Side-chain swaps in a minibinder against coproporphyrinogen oxidase

The target was a gammaproteobacterial coproporphyrinogen oxidase: MNISDRQNYISKIFKDVHKNIFDQIKMFEDKSKIQDDVWHKKELGNGNSVVIDDGNFFDKAGINFSSISGKSLPESSVGNKSKSMGLPFFATGVSVVFHPKNPHIPTAHLNVRYFCTYKKNQVFEEWFGGGFDLTPYILDEEDCKRWHKGAKDVCGLVDDNFYKVSKKNCDDYFYIPHRKEHRGIGGIFYEKKKFKQVDQGLSFSQKVAESFIENYVQIVNKQKSKKYNKEEKKFQRFRRGRYVEFNLTYDRGTLFGLQSGGRIESILMSLPNEVEWHYKFDEKLTHEQQKLYDVLKKPKNWTDDV

The starting design was a 73-residue minibinder: MDEDSKVLRIRFPRLNDGDEKSRKEFLKQIRRFLKNIAQDEDSDDDEEFIKRFKERAKRLYRALDRILRKSKK

Predicted structure:
Amino acid sequence: MNISDRQNYISKIFKDVHKNIFDQIKMFEDKSKIQDDVWHKKELGNGNSVVIDDGNFFDKAGINFSSISGKSLPESSVGNKSKSMGLPFFATGVSVVFHPKNPHIPTAHLNVRYFCTYKKNQVFEEWFGGGFDLTPYILDEEDCKRWHKGAKDVCGLVDDNFYKVSKKNCDDYFYIPHRKEHRGIGGIFYEKKKFKQVDQGLSFSQKVAESFIENYVQIVNKQKSKKYNKEEKKFQRFRRGRYVEFNLTYDRGTLFGLQSGGRIESILMSLPNEVEWHYKFDEKLTHEQQKLYDVLKKPKNWTDDV
Amino acid sequence: MDEDSKVLRIRFPRLNDGDEKSRKEFLKQIRRFLKNIAQDEDSDDDEEFIKRFKERAKRLYRALDRILRKSKK
């Protein structure tokens, strides 16, 4: 299989992930509110961006597939000094964010991606990255257990420790130090994961995305009929202020995008469309809000009984 | 006193691909958000995490300011 055929094979897997996720959520939203943009940019690649902004069901949603190549992998893409820095590269993957209107339905985020670099038209290094996390505004412990049970089960396909490591990585990454709290109830996060065969990593990435969307849809179906009031919506906007605070000040991809000016659309997709931001929150929390804060301050082990 | 100074409500405008006006407006709202963080006088700057948070916001605010000036071209 030549390089082009291999790239097409790999990106087709992520294209199918994108389609499956979109197909599972599109019935919740009015078709007229969905912007579906297939793009192609010469010498960069192609993709498919599905965006909902101020819809009937979603305040904001983004489902993005991309398949891109470049002549030189930038340092910012690999984090630390890497043997792959400066080499020709191929990257493909799916990025998802859901910000529903109903505060009973959590915000959710997914990323699954593949990277490789080349020397003399041969794969030099290749790896996978990804994960998902959940940001509820009203705590439902059954939903959190379902979320983490799905995460643990899919990570078990790698080995018995992968969930434990990936959960810790997720909790560490989505922490807000100056607030002493986490962005949400976490999930999994893994970087530069290597597999003995590329098909193992592709299958794992598909299973991660399937776990994400299947469990999210179950949460949506449970919560979507619950009514909410102005105070619950106000608290959602306040928590979304914390979400934006994290994304703009701590998220590595967002920092690079803002400083370079080249990744603005990715930044915009991830943000909720409206926030109510308080630097210093001085209102008394309700019993329900306190229950959520307790979990945000000290991440739980959601899978002990399972 | 004006209680509005304690709460900031921001709507990020819809971004249309290729529309520089909406892109500029969105970036102005992000800059407004970052400015509010960087200039908050009510925080205790003695806490290291708060200090680092404000410094990060200042850097992002300056970077965004440069982007907005360059977008004239």

The site combined an exposed strand with a largely nonpolar helical surface. Binder L8, I10 and F12 made backbone hydrogen bonds with target W277, V275 and N273. The binder's first helix lay against target L248, I264 and L268, and its second reached target P177, H178 and Y250.

Below, residues numbered above 73 belong to the target, and lower numbers belong to the binder unless marked otherwise. Every structure and every gain, loss or neutral result was computed, not measured. Each variant was built on, and compared with, the best design at that point, called the current lead.

D17->S left predicted binding about the same. The loop aspartate had sat near another negative charge, target D37, and serine formed a hydrogen bond there instead. That attractive chemistry brought no clear benefit, and the starting design remained the current lead.

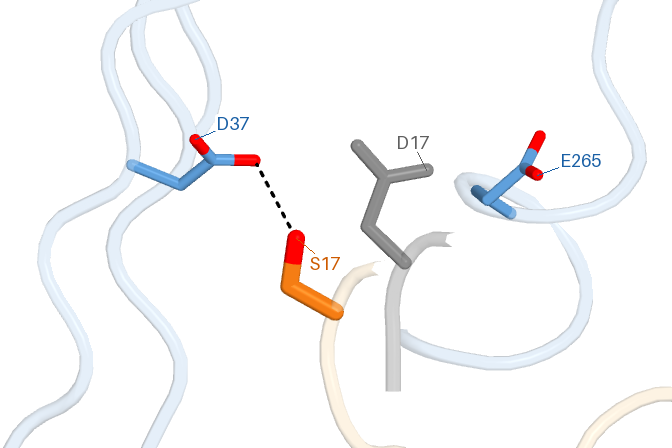
D17->S near target D37 and E265, with the old side chain gray, the new one orange and target residues blue. Dashes in these pictures mark polar contacts in a single prediction; a bond that most other predictions lack is treated as absent in the text.

N36->F/R56->M was predicted to weaken binding. In the first helix, phenylalanine touched W277 as asparagine had, while in the second, methionine kept Y250 and added T249. These contacts did not explain the loss, and neither swap was tested alone.

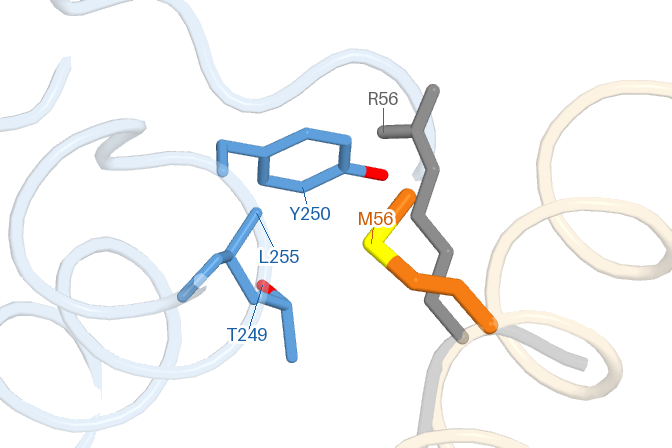
R56->M beside target T249, Y250 and L255.

With F26->W, computed binding went down. Both rings reached from the first helix to L268 and L271, but in the variant F12 lost V275 and L15 lost E265. The bulkier tryptophan may have displaced the loop carrying those two binder residues.

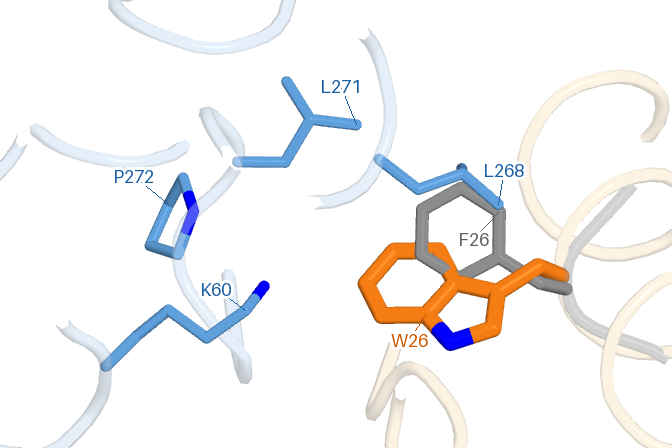
F26->W with target L268, L271 and P272.

F53->E gave a predicted loss. This second-helix phenylalanine had rested against H178, E245, T249 and Y250, whereas glutamate retained only Y250. Removing a broad ring probably cost packing, and a negative charge near E245 may have added repulsion.

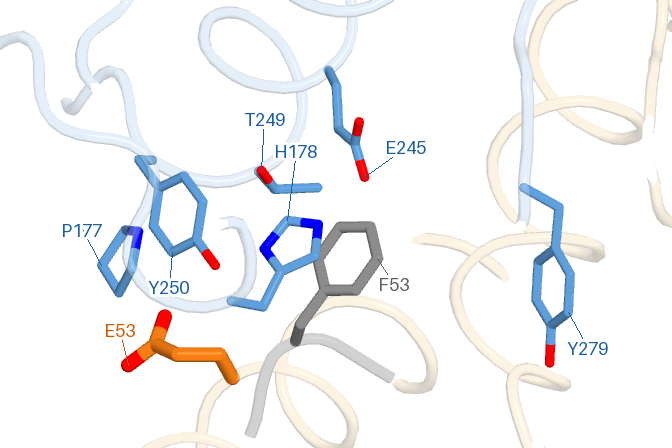
F53->E among target H178, E245, T249 and Y250.

F12->T/R56->Q was predicted to bind far more weakly. In the loop after the binder's strand, threonine preserved the backbone bond to N273 but lost the ring's contacts with V244 and V275. Glutamine gave up Y250 and only grazed T249 and L255. Lost nonpolar packing was a plausible cause, though either swap could have contributed.

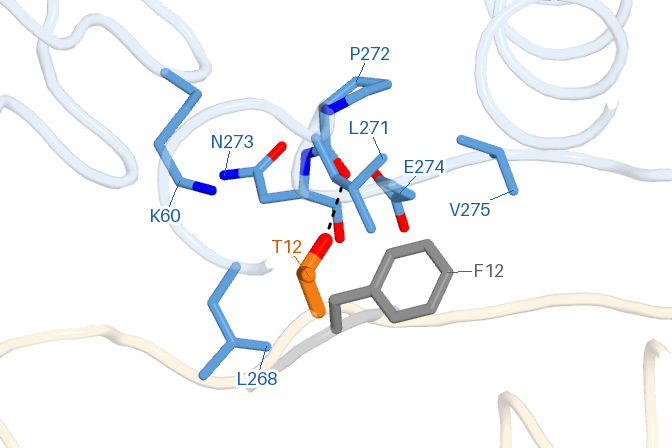
F12->T with target L271, N273 and V275.

F12->L/D40->L produced a large predicted loss. Leucine 12 kept the backbone bond and touched L271 in place of V244 and V275, while loop position 40 let go of Y279. Both variants lacking F12 thus fared badly, suggesting that its ring mattered, although each carried a second swap.

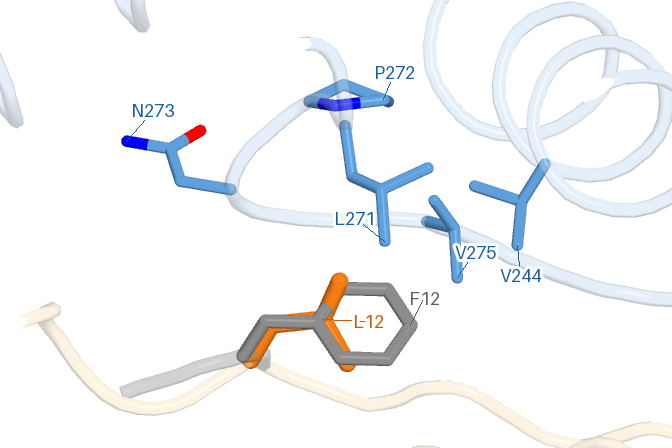
F12->L with target V244, L271, N273 and V275.

The predicted effect of K6->I/E47->D was neutral. Loop residue K6 had only skimmed the target, whereas isoleucine lay against Y279 and bonded to its backbone. Either acid at loop position 47 merely brushed K180. Packing lost elsewhere, including that of L34 on L248, may have offset the additions.

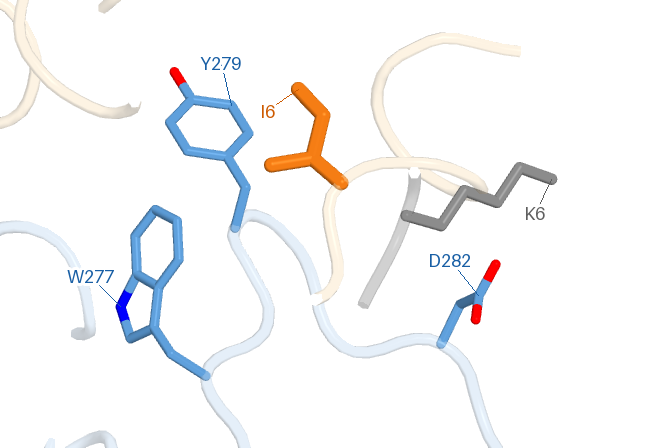
K6->I near target W277, Y279 and D282.

E47->D/F49->D was predicted to strengthen binding and became the current lead. At the start of the second helix, aspartate 49 kept the phenylalanine's contacts with P177 and H178 and added a salt bridge to the positively charged K180, which position 47 still only grazed. That bridge and the earlier neutral variant containing E47->D pointed toward position 49, without isolating it. Both swaps were carried forward.

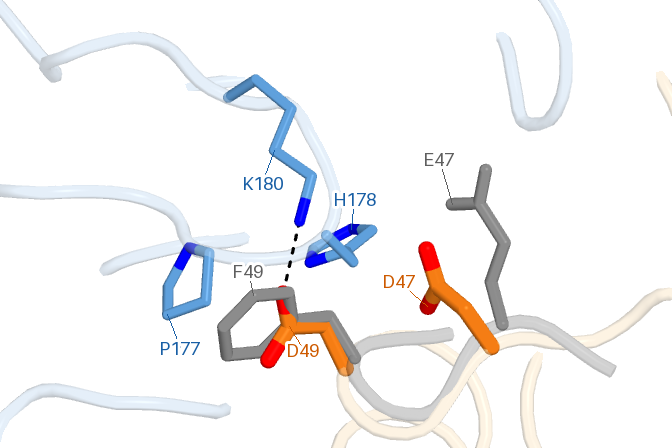
E47->D/F49->D beside target P177, H178 and K180.

L34->F brought a predicted gain and was added to the current lead. Leucine in the first helix had touched L248, and phenylalanine reached L258 as well. The larger side chain probably covered this nonpolar patch more fully, shielding it from water.

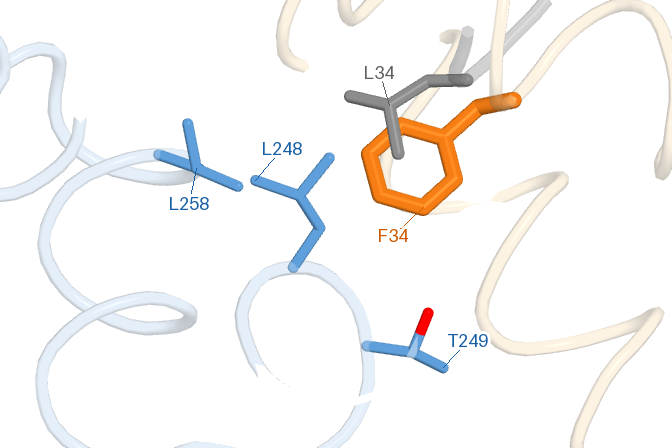
L34->F with target L248, T249 and L258.

For I37->V/D46->P, the predicted effect was negative. Shortening first-helix residue 37 kept Y279 but gave up W277. Loop position 46 had no lasting target contact before or after, so any effect of proline was presumably indirect, perhaps through its restricted backbone.

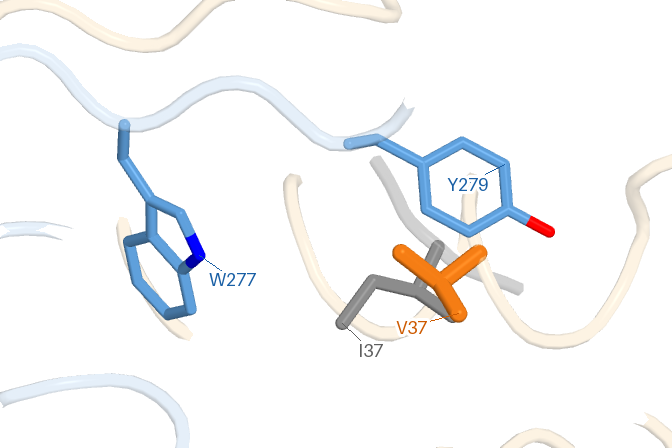
I37->V beside target W277 and Y279.

E3->K/L27->F was predicted to bind more weakly. Neither residue at loop position 3 engaged the target steadily, and phenylalanine 27 met I264 just as leucine had. Farther along the first helix, I30 and F34 both lost L258, hinting that the extra bulk altered how the helix sat.

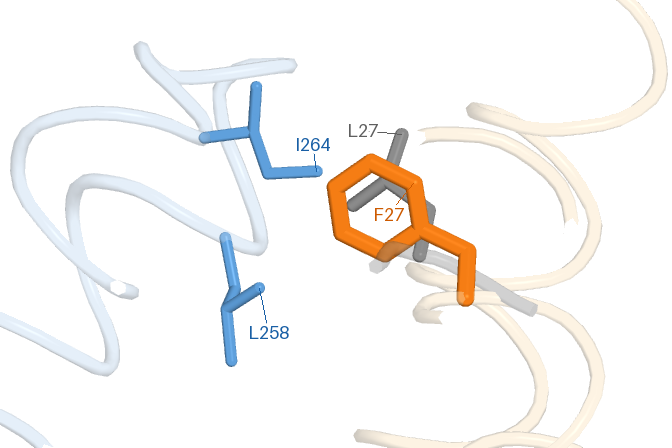
L27->F near target L258 and I264.

Computed binding fell with L60->T. Leucine in the second helix had nestled against L255 and Q259, and threonine exchanged those contacts for a hydrogen bond to the backbone of L248. Polar groups must shed water to make such bonds, and this one apparently did not repay the lost packing.

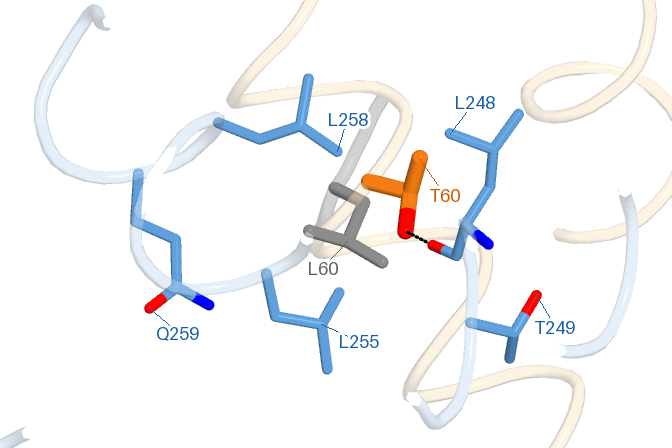
L60->T with target L248, L255 and Q259.

I37->V/D40->E made no clear difference to predicted binding and was not kept. This time valine held W277 and lost Y279, while glutamate touched Y279 without the aspartate's hydrogen bond. Valine was therefore tolerable in this pairing, a caution against blaming it alone for the loss seen with D46->P.

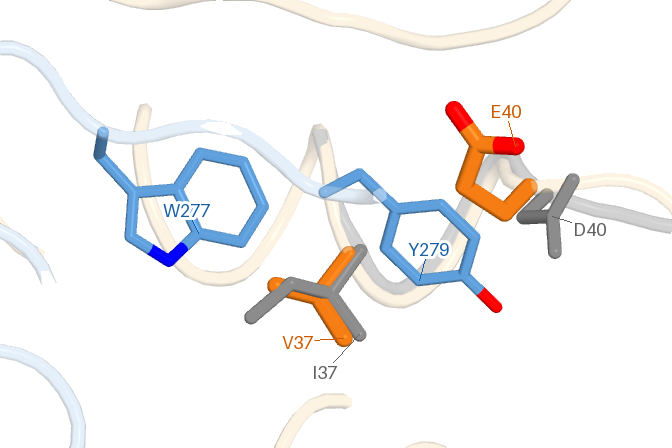
I37->V/D40->E beside target W277 and Y279.

R11->F/F34->Q was predicted to weaken binding sharply. On the strand, arginine had formed salt bridges with target D54 and E274, whereas phenylalanine simply leaned on E274. Glutamine 34 lost both L248 and L258. Charge pairing and nonpolar packing disappeared together, so their shares could not be separated.

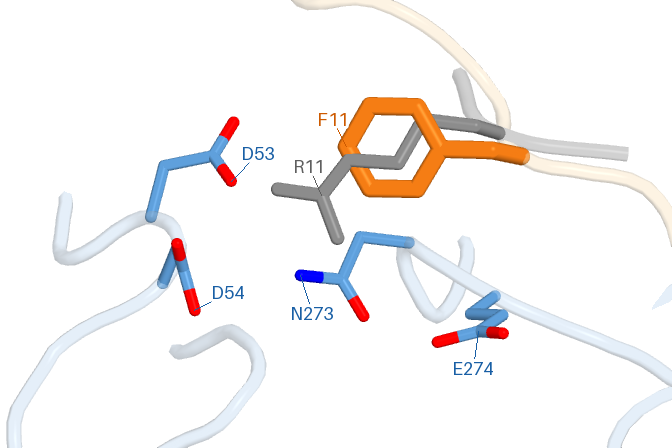
R11->F near target D53, D54 and E274.

L8->V/R9->Q led to a predicted loss. Valine preserved the strand's backbone bond and packing with W277. Glutamine escaped the like charge of R237 but replaced salt bridges to E274 and E276 with a hydrogen bond to E276. Those acids probably suited arginine better, though the smaller valine may also have mattered.

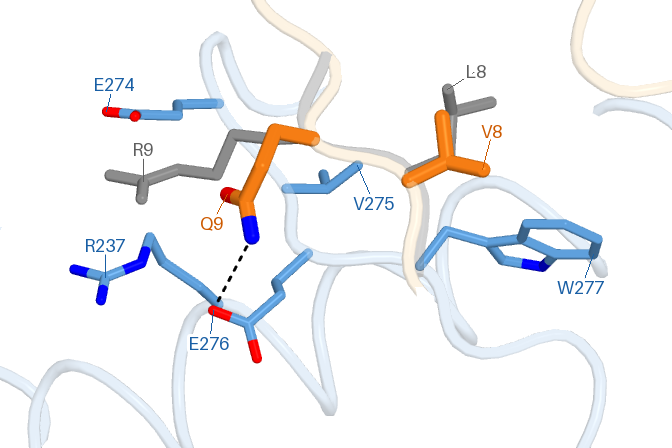
L8->V/R9->Q with target R237, E274, E276 and W277.

With I67->L, computed binding held about level, and the current lead stayed. Isoleucine in the second helix had hovered at the edge of L258 through G261, and leucine settled against G261. F34 lost L258 here at no clear net cost, so that contact alone was an unreliable guide to outcome.

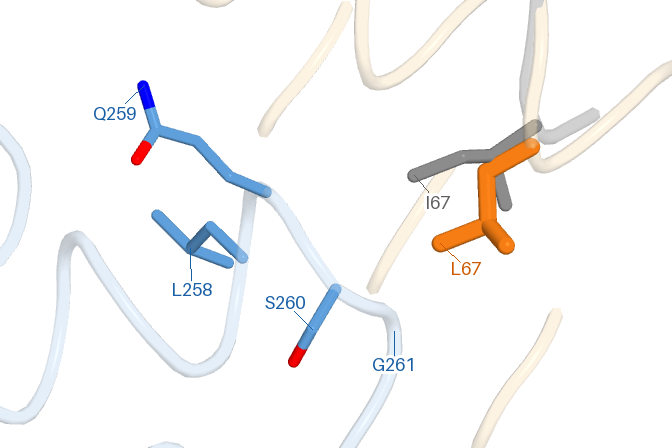
I67->L near target L258, Q259, S260 and G261.

I10->S caused a large predicted loss. Serine retained the strand's backbone hydrogen bond with V275 but lost isoleucine's packing against it, and P13 came away from L268. Strand pairing seemed to need a nonpolar side chain here, which may also have supported the binder's own fold.

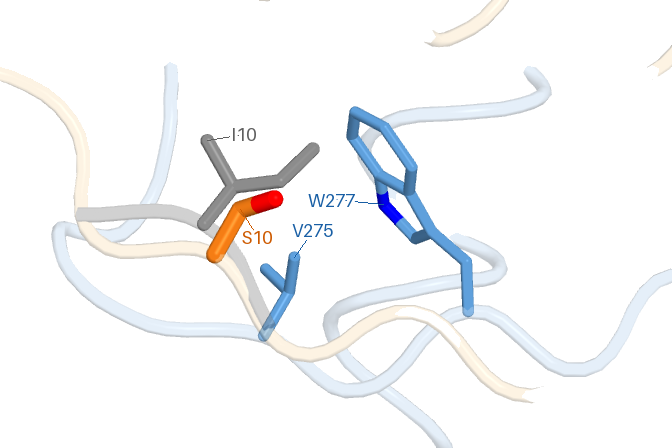
I10->S beside target V275 and W277.

The best design overall carried L34->F/E47->D/F49->D and was predicted to bind far more tightly than the start, with a confidently modelled interface: MDEDSKVLRIRFPRLNDGDEKSRKEFLKQIRRFFKNIAQDEDSDDDDEDIKRFKERAKRLYRALDRILRKSKK

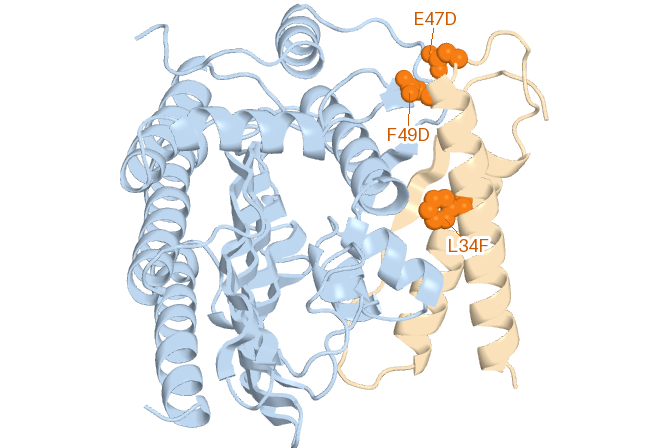
The final complex, with the target pale blue, the binder pale orange and the side chains of L34->F/E47->D/F49->D as orange spheres.

Taken together, the predictions favored a binder strand paired with target V275 and W277, with nonpolar I10 on it and aromatic F12 just beyond. They also favored arginines at 9 and 11 facing target D54, E274 and E276, although the evidence for positions 9, 11 and 12 came from paired swaps. Against the target's helices, they preferred phenylalanine at 26, 34 and 53 and leucine at 60. Near target K180 they favored aspartates at 47 and 49, both of which formed salt bridges to it in the final model.

The changes to avoid, by these predictions, were small or polar replacements at binder positions 10, 53 and 60, and probably at 12 and 34, along with extra bulk at 26 and possibly 27. A new hydrogen bond was generally a poor trade for established nonpolar packing or salt bridges.